The target is a bacterial DUF721 domain-containing protein: MGIRFFKPEKGPEKIGDILSKLFVAKGWGRKQERLKLEKSWAEAAGEEYAEHTRVLVLKKGVLEVSVDSSALLQELTQYQKRPILTRLRKLLPASVLTDLRFKYGKAK

The starting binder is a nanobody, numbered sequentially along its chain: EVQLVESGGGLVQAGGSLGLSCSASGLIFSQTITGWYRQAPGKQREFVARIFRAGYILYADTVKGRFTISRDNAKNTVYLQMNSLKPEDTAVYYCSSRDTNGARYWGQGTLVTVSS

A model of the two together, with the target as the first chain:
Amino acid sequence: MGIRFFKPEKGPEKIGDILSKLFVAKGWGRKQERLKLEKSWAEAAGEEYAEHTRVLVLKKGVLEVSVDSSALLQELTQYQKRPILTRLRKLLPASVLTDLRFKYGKAK
Amino acid sequence: EVQLVESGGGLVQAGGSLGLSCSASGLIFSQTITGWYRQAPGKQREFVARIFRAGYILYADTVKGRFTISRDNAKNTVYLQMNSLKPEDTAVYYCSSRDTNGARYWGQGTLVTVSS
């Protein structure tokens, strides 16, 4: 099929047909990248931490993760940042991760 | 070789108390995430309690207020004190720990039976 997408996520087709199809194609690729990031986070962190965390965004090599407990945020920051980052780099070598940043927030 | 060994299981009347222990060789509990899980016949294994490396503790809602997890770093042992026991607490109880490399280990379990 052509370049045009059938279910636009962003940029309605009727206003910007070309931009709408580009957004859908990029949206699908970003969806796959996000799913990989979420799975890699859960694997790197382990389920005990993953149950209390949510991946927010990867920007300029920094992965931001929300943590639903201030005690776990402190533990992740103090003890687990480096080991998890090391494992995450092995899982996501193309993402060029440099740091993890933890914020207090919802895990869902 | 890492080994986790649970002990303390047995038969107890409803309303009673029982203490479980988990001893480890080949890993250090003060450096790991350790928890208790249980599996009743015909059911999936479920989370009971967890103690994180820095001492943060979580409980399943069904045991909160009745069960207490603790860790003795000098003895390299994790405990589960179970009070106000109910027949629904009947299960095989497992100790599990995740080490600093991310590897998870399980004990063989100890049976707790709570009679009415």

All structures and binding effects here are computed predictions, with no experimental measurement behind them.

Step 1. Are the binder substitutions F52E and Y56S likely to hurt the interaction?

Result: Yes, predicted binding is far worse, and the starting design remains the current lead. In the binder's CDR2, F52 lies against target E48, Y49, L72 and E75, while Y56 touches target S69, A71 and L72 and hydrogen-bonds to S69. The variant cannot be placed reliably, perhaps because it loses two rings and brings an acid near target glutamates.

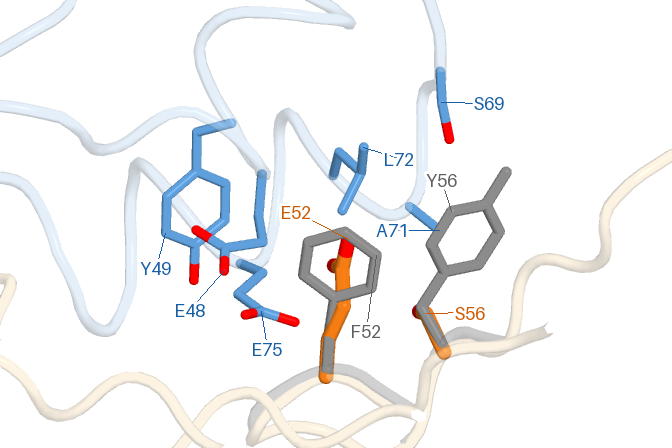
F52E and Y56S laid onto the earlier pose near target E48, S69 and L72, with old side chains gray, new ones orange and target residues blue. Throughout, dashed lines are the polar contacts of just the one model drawn; only those that persist from model to model count as bonds in the text.

Step 2. Does G102P with R104T weaken or strengthen the association?

Result: It greatly weakens the predicted association. In CDR3, binder G102 only grazes target R87, but R104 forms salt bridges with target E47 and E48. No dependable pose emerges. Threonine cannot make those bridges, and proline may distort the loop.

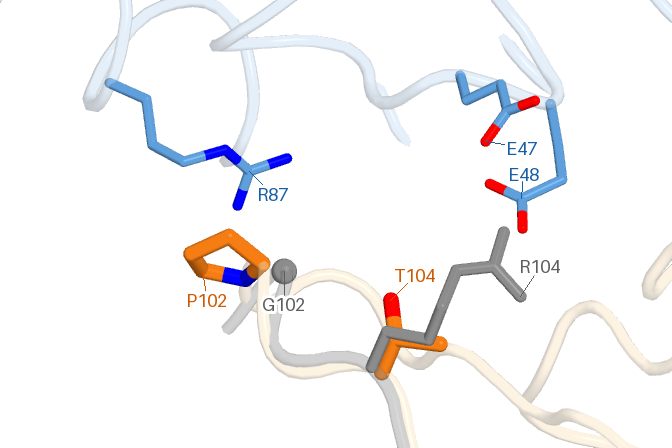
G102P and R104T beside target E47, E48 and R87.

Step 3. Would F52I with R104K count as affinity maturation?

Result: No, predicted affinity erodes sharply. Lysine keeps both salt bridges, but isoleucine reaches only target L72 and E75, giving up E48 and Y49. Binder Y56 also loses its hold on target S69 and L72. This suggests the missing ring matters, though neither substitution is tested alone.

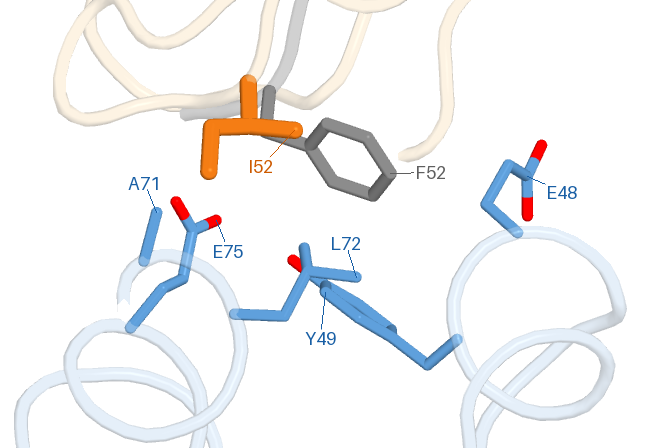
F52I among target E48, Y49, L72 and E75.

Step 4. Would F52Y be preferred over the current lead?

Result: Yes, it is predicted to bind better and is carried forward. The ring still rests on target E48, Y49 and L72, and its new hydroxyl hydrogen-bonds to the E48 backbone. That bond plausibly outweighs losing the ring's contact with target E75 and the hydrogen bond from binder Y56 to target S69.

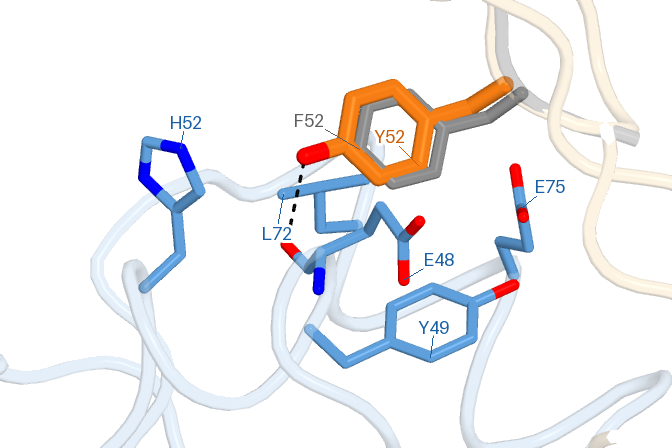
F52Y among target E48, Y49, L72 and E75.

Step 5. What does G102M do to complex formation?

Result: It is predicted to leave it about the same, so glycine stays. Methionine leans on target R87, which glycine hardly reaches, but the added contact brings no evident benefit.

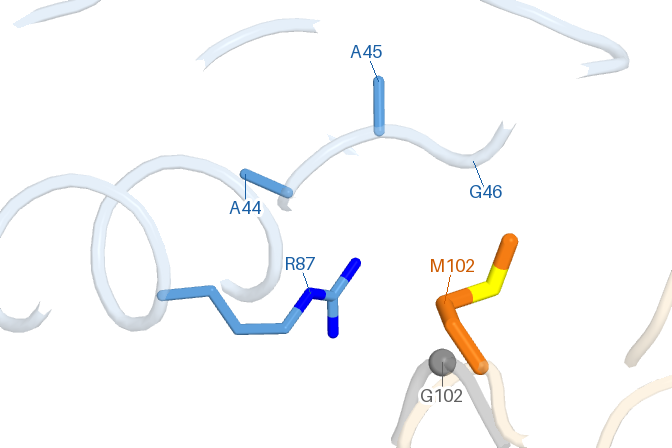
G102M near target G46 and R87.

Step 6. Do G102D and R104Y make a better or a worse binder?

Result: A far worse one, by prediction, with no trustworthy pose. Aspartate could in principle pair with target R87, but tyrosine removes the charge that binder R104 offers target E47 and E48, a likely cost.

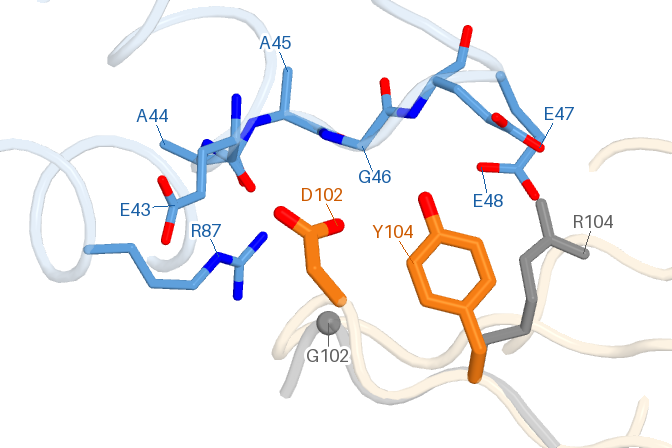
G102D and R104Y laid onto the earlier pose near target E47, E48 and R87.

Step 7. Is L58Y with R98H likely to hurt the interaction?

Result: Yes, modelled binding is worse. Tyrosine touches target H52 as leucine does. Binder R98 lies against target G46 and E48 and forms a salt bridge with E48, whereas the shorter, mostly neutral histidine offers only a hydrogen bond to E48. Binder R104 also loses its bridge to target E47, so poorer charge pairing may be responsible.

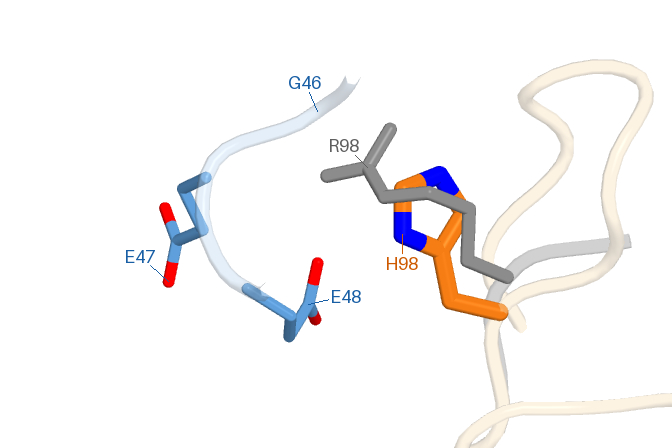
R98H beside target G46, E47 and E48.

Step 8. Does R104W weaken or strengthen the association?

Result: It severely weakens the computed association, leaving no reliable pose. This step isolates binder position 104, and suggests that a bulky neutral ring cannot replace arginine's salt bridges to target E47 and E48.

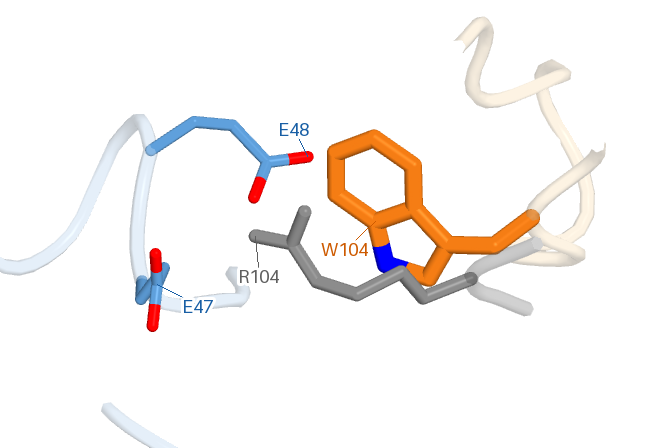
R104W beside target E47 and E48.

Step 9. Would L58D count as affinity maturation?

Result: Yes, predicted affinity improves, and L58D joins F52Y in the current lead. Aspartate keeps leucine's contact with target H52 and adds a hydrogen bond to it. Binder Y56 trades its contact with target A71 for one with H52. A polar partner seems to suit this histidine enough to offset the nearby negative charge of target E51.

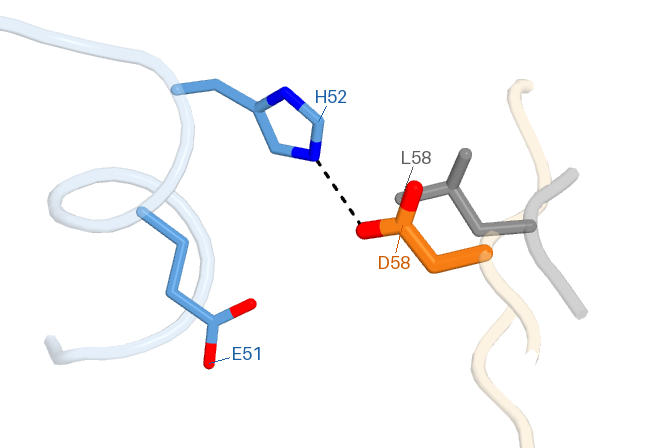
L58D beside target E51 and H52.

Step 10. Would D58L with R98S be preferred over the current lead?

Result: No, the current lead is predicted to bind far better. Leucine loses the hydrogen bond and merely brushes target H52, while serine replaces the salt bridge to target E48 with a hydrogen bond. Binder Y56 shifts from target H52 and S69 to A71, and binder N101 loses a backbone hydrogen bond to target R87. Either substitution could contribute.

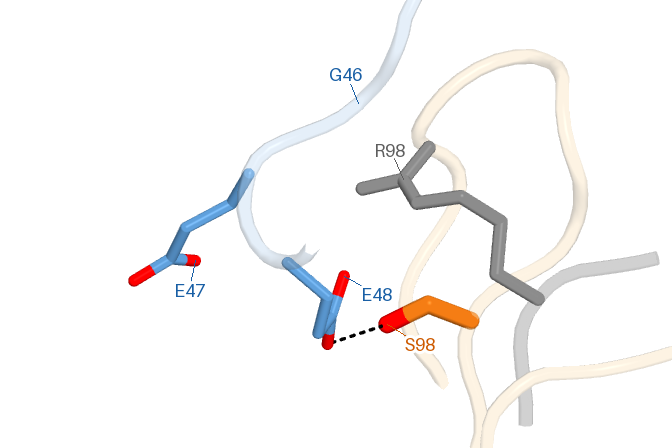
R98S beside target G46, E47 and E48.

Step 11. What do Y52W and R104Y do to complex formation?

Result: It is predicted to be strongly disfavoured, and the variant has no convincing placement. Tryptophan lacks the hydroxyl that bonds to target E48, and tyrosine cannot form salt bridges with target E47 and E48. Losing binder R104 may suffice, so this says little about tryptophan at 52.

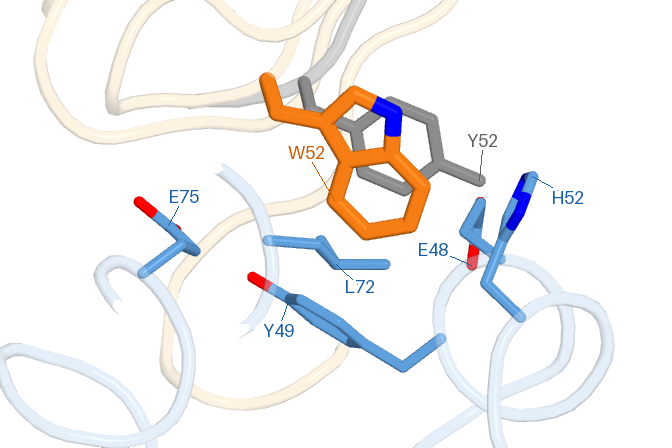
Y52W among target E48, Y49 and L72.

Step 12. Do Y52F and A54V make a better or a worse binder?

Result: Neither; predicted binding is comparable, and the current lead stays. Phenylalanine keeps tyrosine's packing and adds target H52, but loses the bond to the E48 backbone. Valine presses against target E75, where alanine makes a backbone hydrogen bond. Binder R53 swaps its own backbone bond to E75 for a salt bridge, and binder Y37 gains a hydrogen bond to target E47. Gains and losses may cancel.

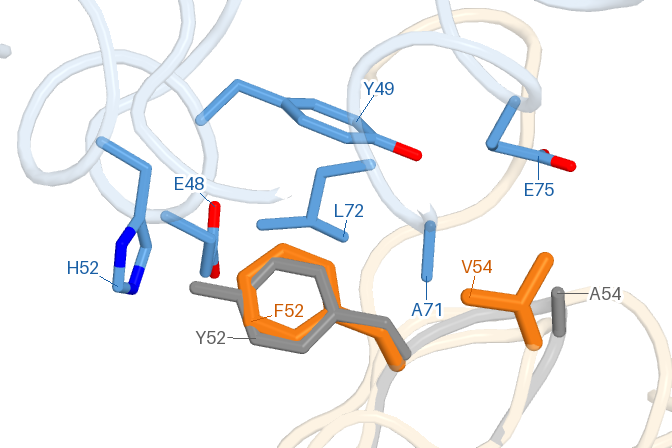
Y52F and A54V near target E48, H52 and E75.

Step 13. Is R53I with A54V likely to hurt the interaction?

Result: No, it is predicted to help, and both enter the current lead. Isoleucine preserves arginine's packing against target E75 and Y79, and both positions keep their backbone hydrogen bonds to E75. Valine adds contact with target A71 and E75. Snugger nonpolar packing along this helix may explain the gain, but the credit belongs to the pair.

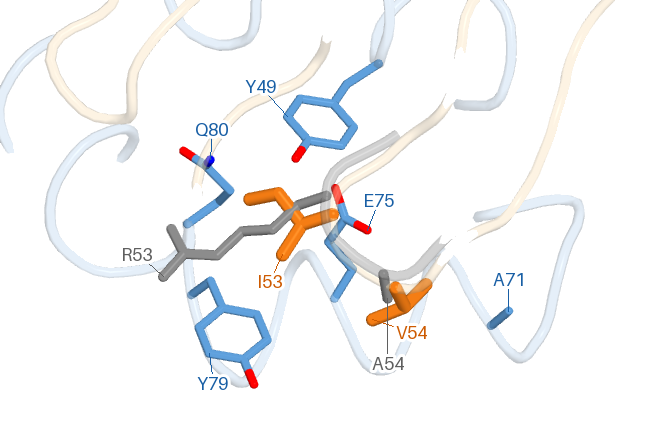
R53I and A54V beside target A71, E75 and Y79.

Step 14. Does I53L weaken or strengthen the association?

Result: Neither appreciably, by prediction, so isoleucine stays. Leucine makes the same backbone hydrogen bond to target E75 and the same contacts with E75 and Y79, suggesting that branching matters little here.

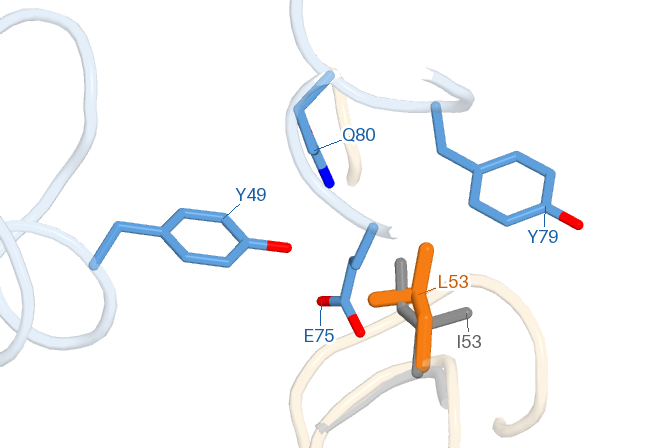
I53L beside target E75 and Y79.

Step 15. Would Y56F with D58Y count as affinity maturation?

Result: No, computed affinity erodes. Phenylalanine retains the contacts with target H52, S69 and L72. Binder Y58 still touches target H52 but lacks aspartate's hydrogen bond, which is the likelier cause, though the pair leaves it unproven.

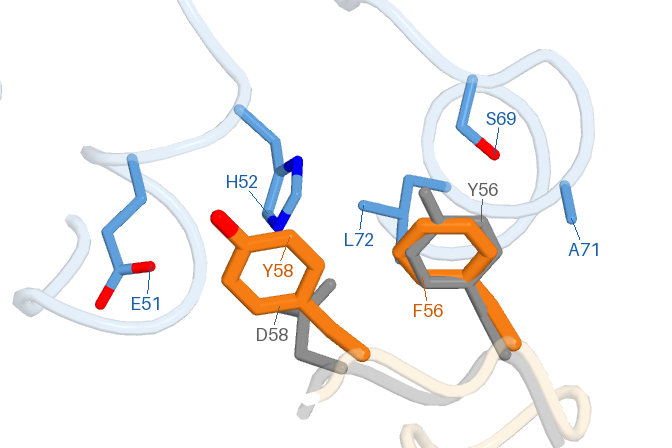
Y56F and D58Y near target H52, S69 and L72.

Step 16. Would Y52E be preferred over the current lead?

Result: No, the current lead is expected to bind far better, and the variant's pose is uncertain. Glutamate removes the ring that spans target E48, Y49 and L72, and its charge is probably repelled by target E48 and E75.

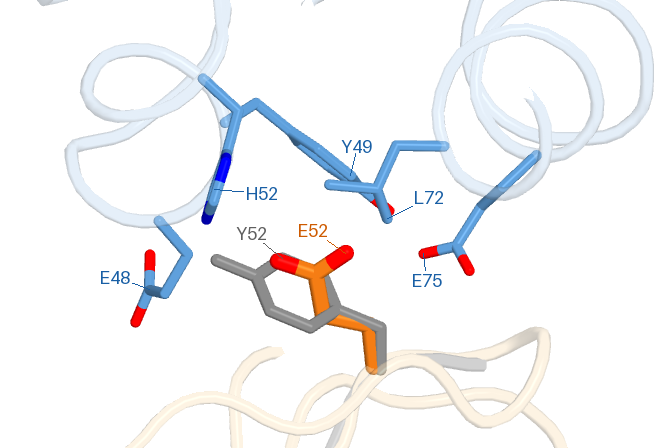
Y52E laid onto the earlier pose among target E48, Y49, L72 and E75.

Step 17. What does Y56I do to complex formation?

Result: It is predicted to be disfavoured. Tyrosine covers target H52, S69 and L72, whereas isoleucine reaches only A71 and L72, so a broad ring seems the better fit. Binder R98 also comes near the like-charged target R87.

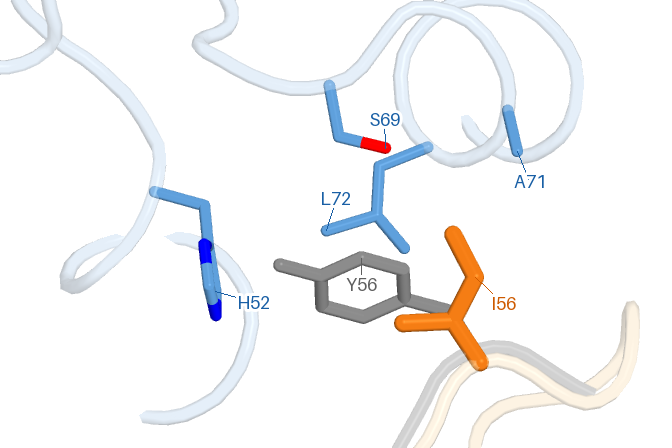
Y56I among target H52, S69, A71 and L72.

The best design carries F52Y, R53I, A54V and L58D, has a confidently modelled interface, and is predicted to bind far better than the start: EVQLVESGGGLVQAGGSLGLSCSASGLIFSQTITGWYRQAPGKQREFVARIYIVGYIDYADTVKGRFTISRDNAKNTVYLQMNSLKPEDTAVYYCSSRDTNGARYWGQGTLVTVSS

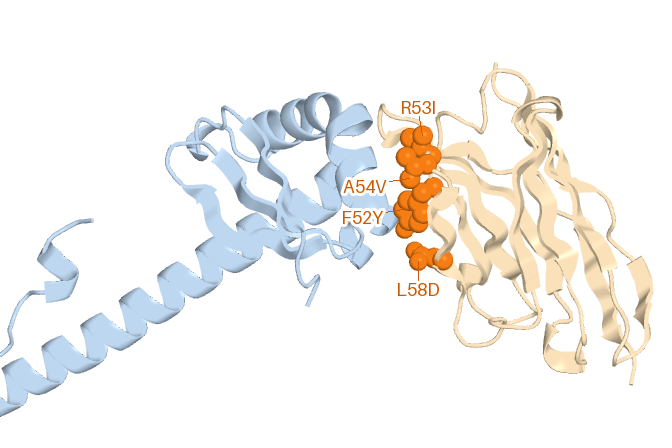
The final complex, with the target pale blue, the binder pale orange and side chains that differ from the start as orange spheres.

Against this target, the predictions favour positive charge facing the acidic E47, E48 and E51, supplied by binder R50, R98 and R104. In CDR2 they favour aromatic rings at 52 and 56 around target L72, with tyrosine at 52 bonding to the target E48 backbone. They also favour isoleucine or leucine at binder 53 together with valine at 54, against target A71, E75 and Y79, and aspartate at 58 as a hydrogen-bond partner for target H52. Binder I33 against target E48 and Y49, and backbone bonds from binder T100 and N101 to target R87, complete the interface, though these positions are never varied.

The predictions most directly discourage glutamate at binder 52, isoleucine at 56 and tryptophan at 104. More broadly, every variant that removes the positive charge at 98 or 104 is predicted to bind worse.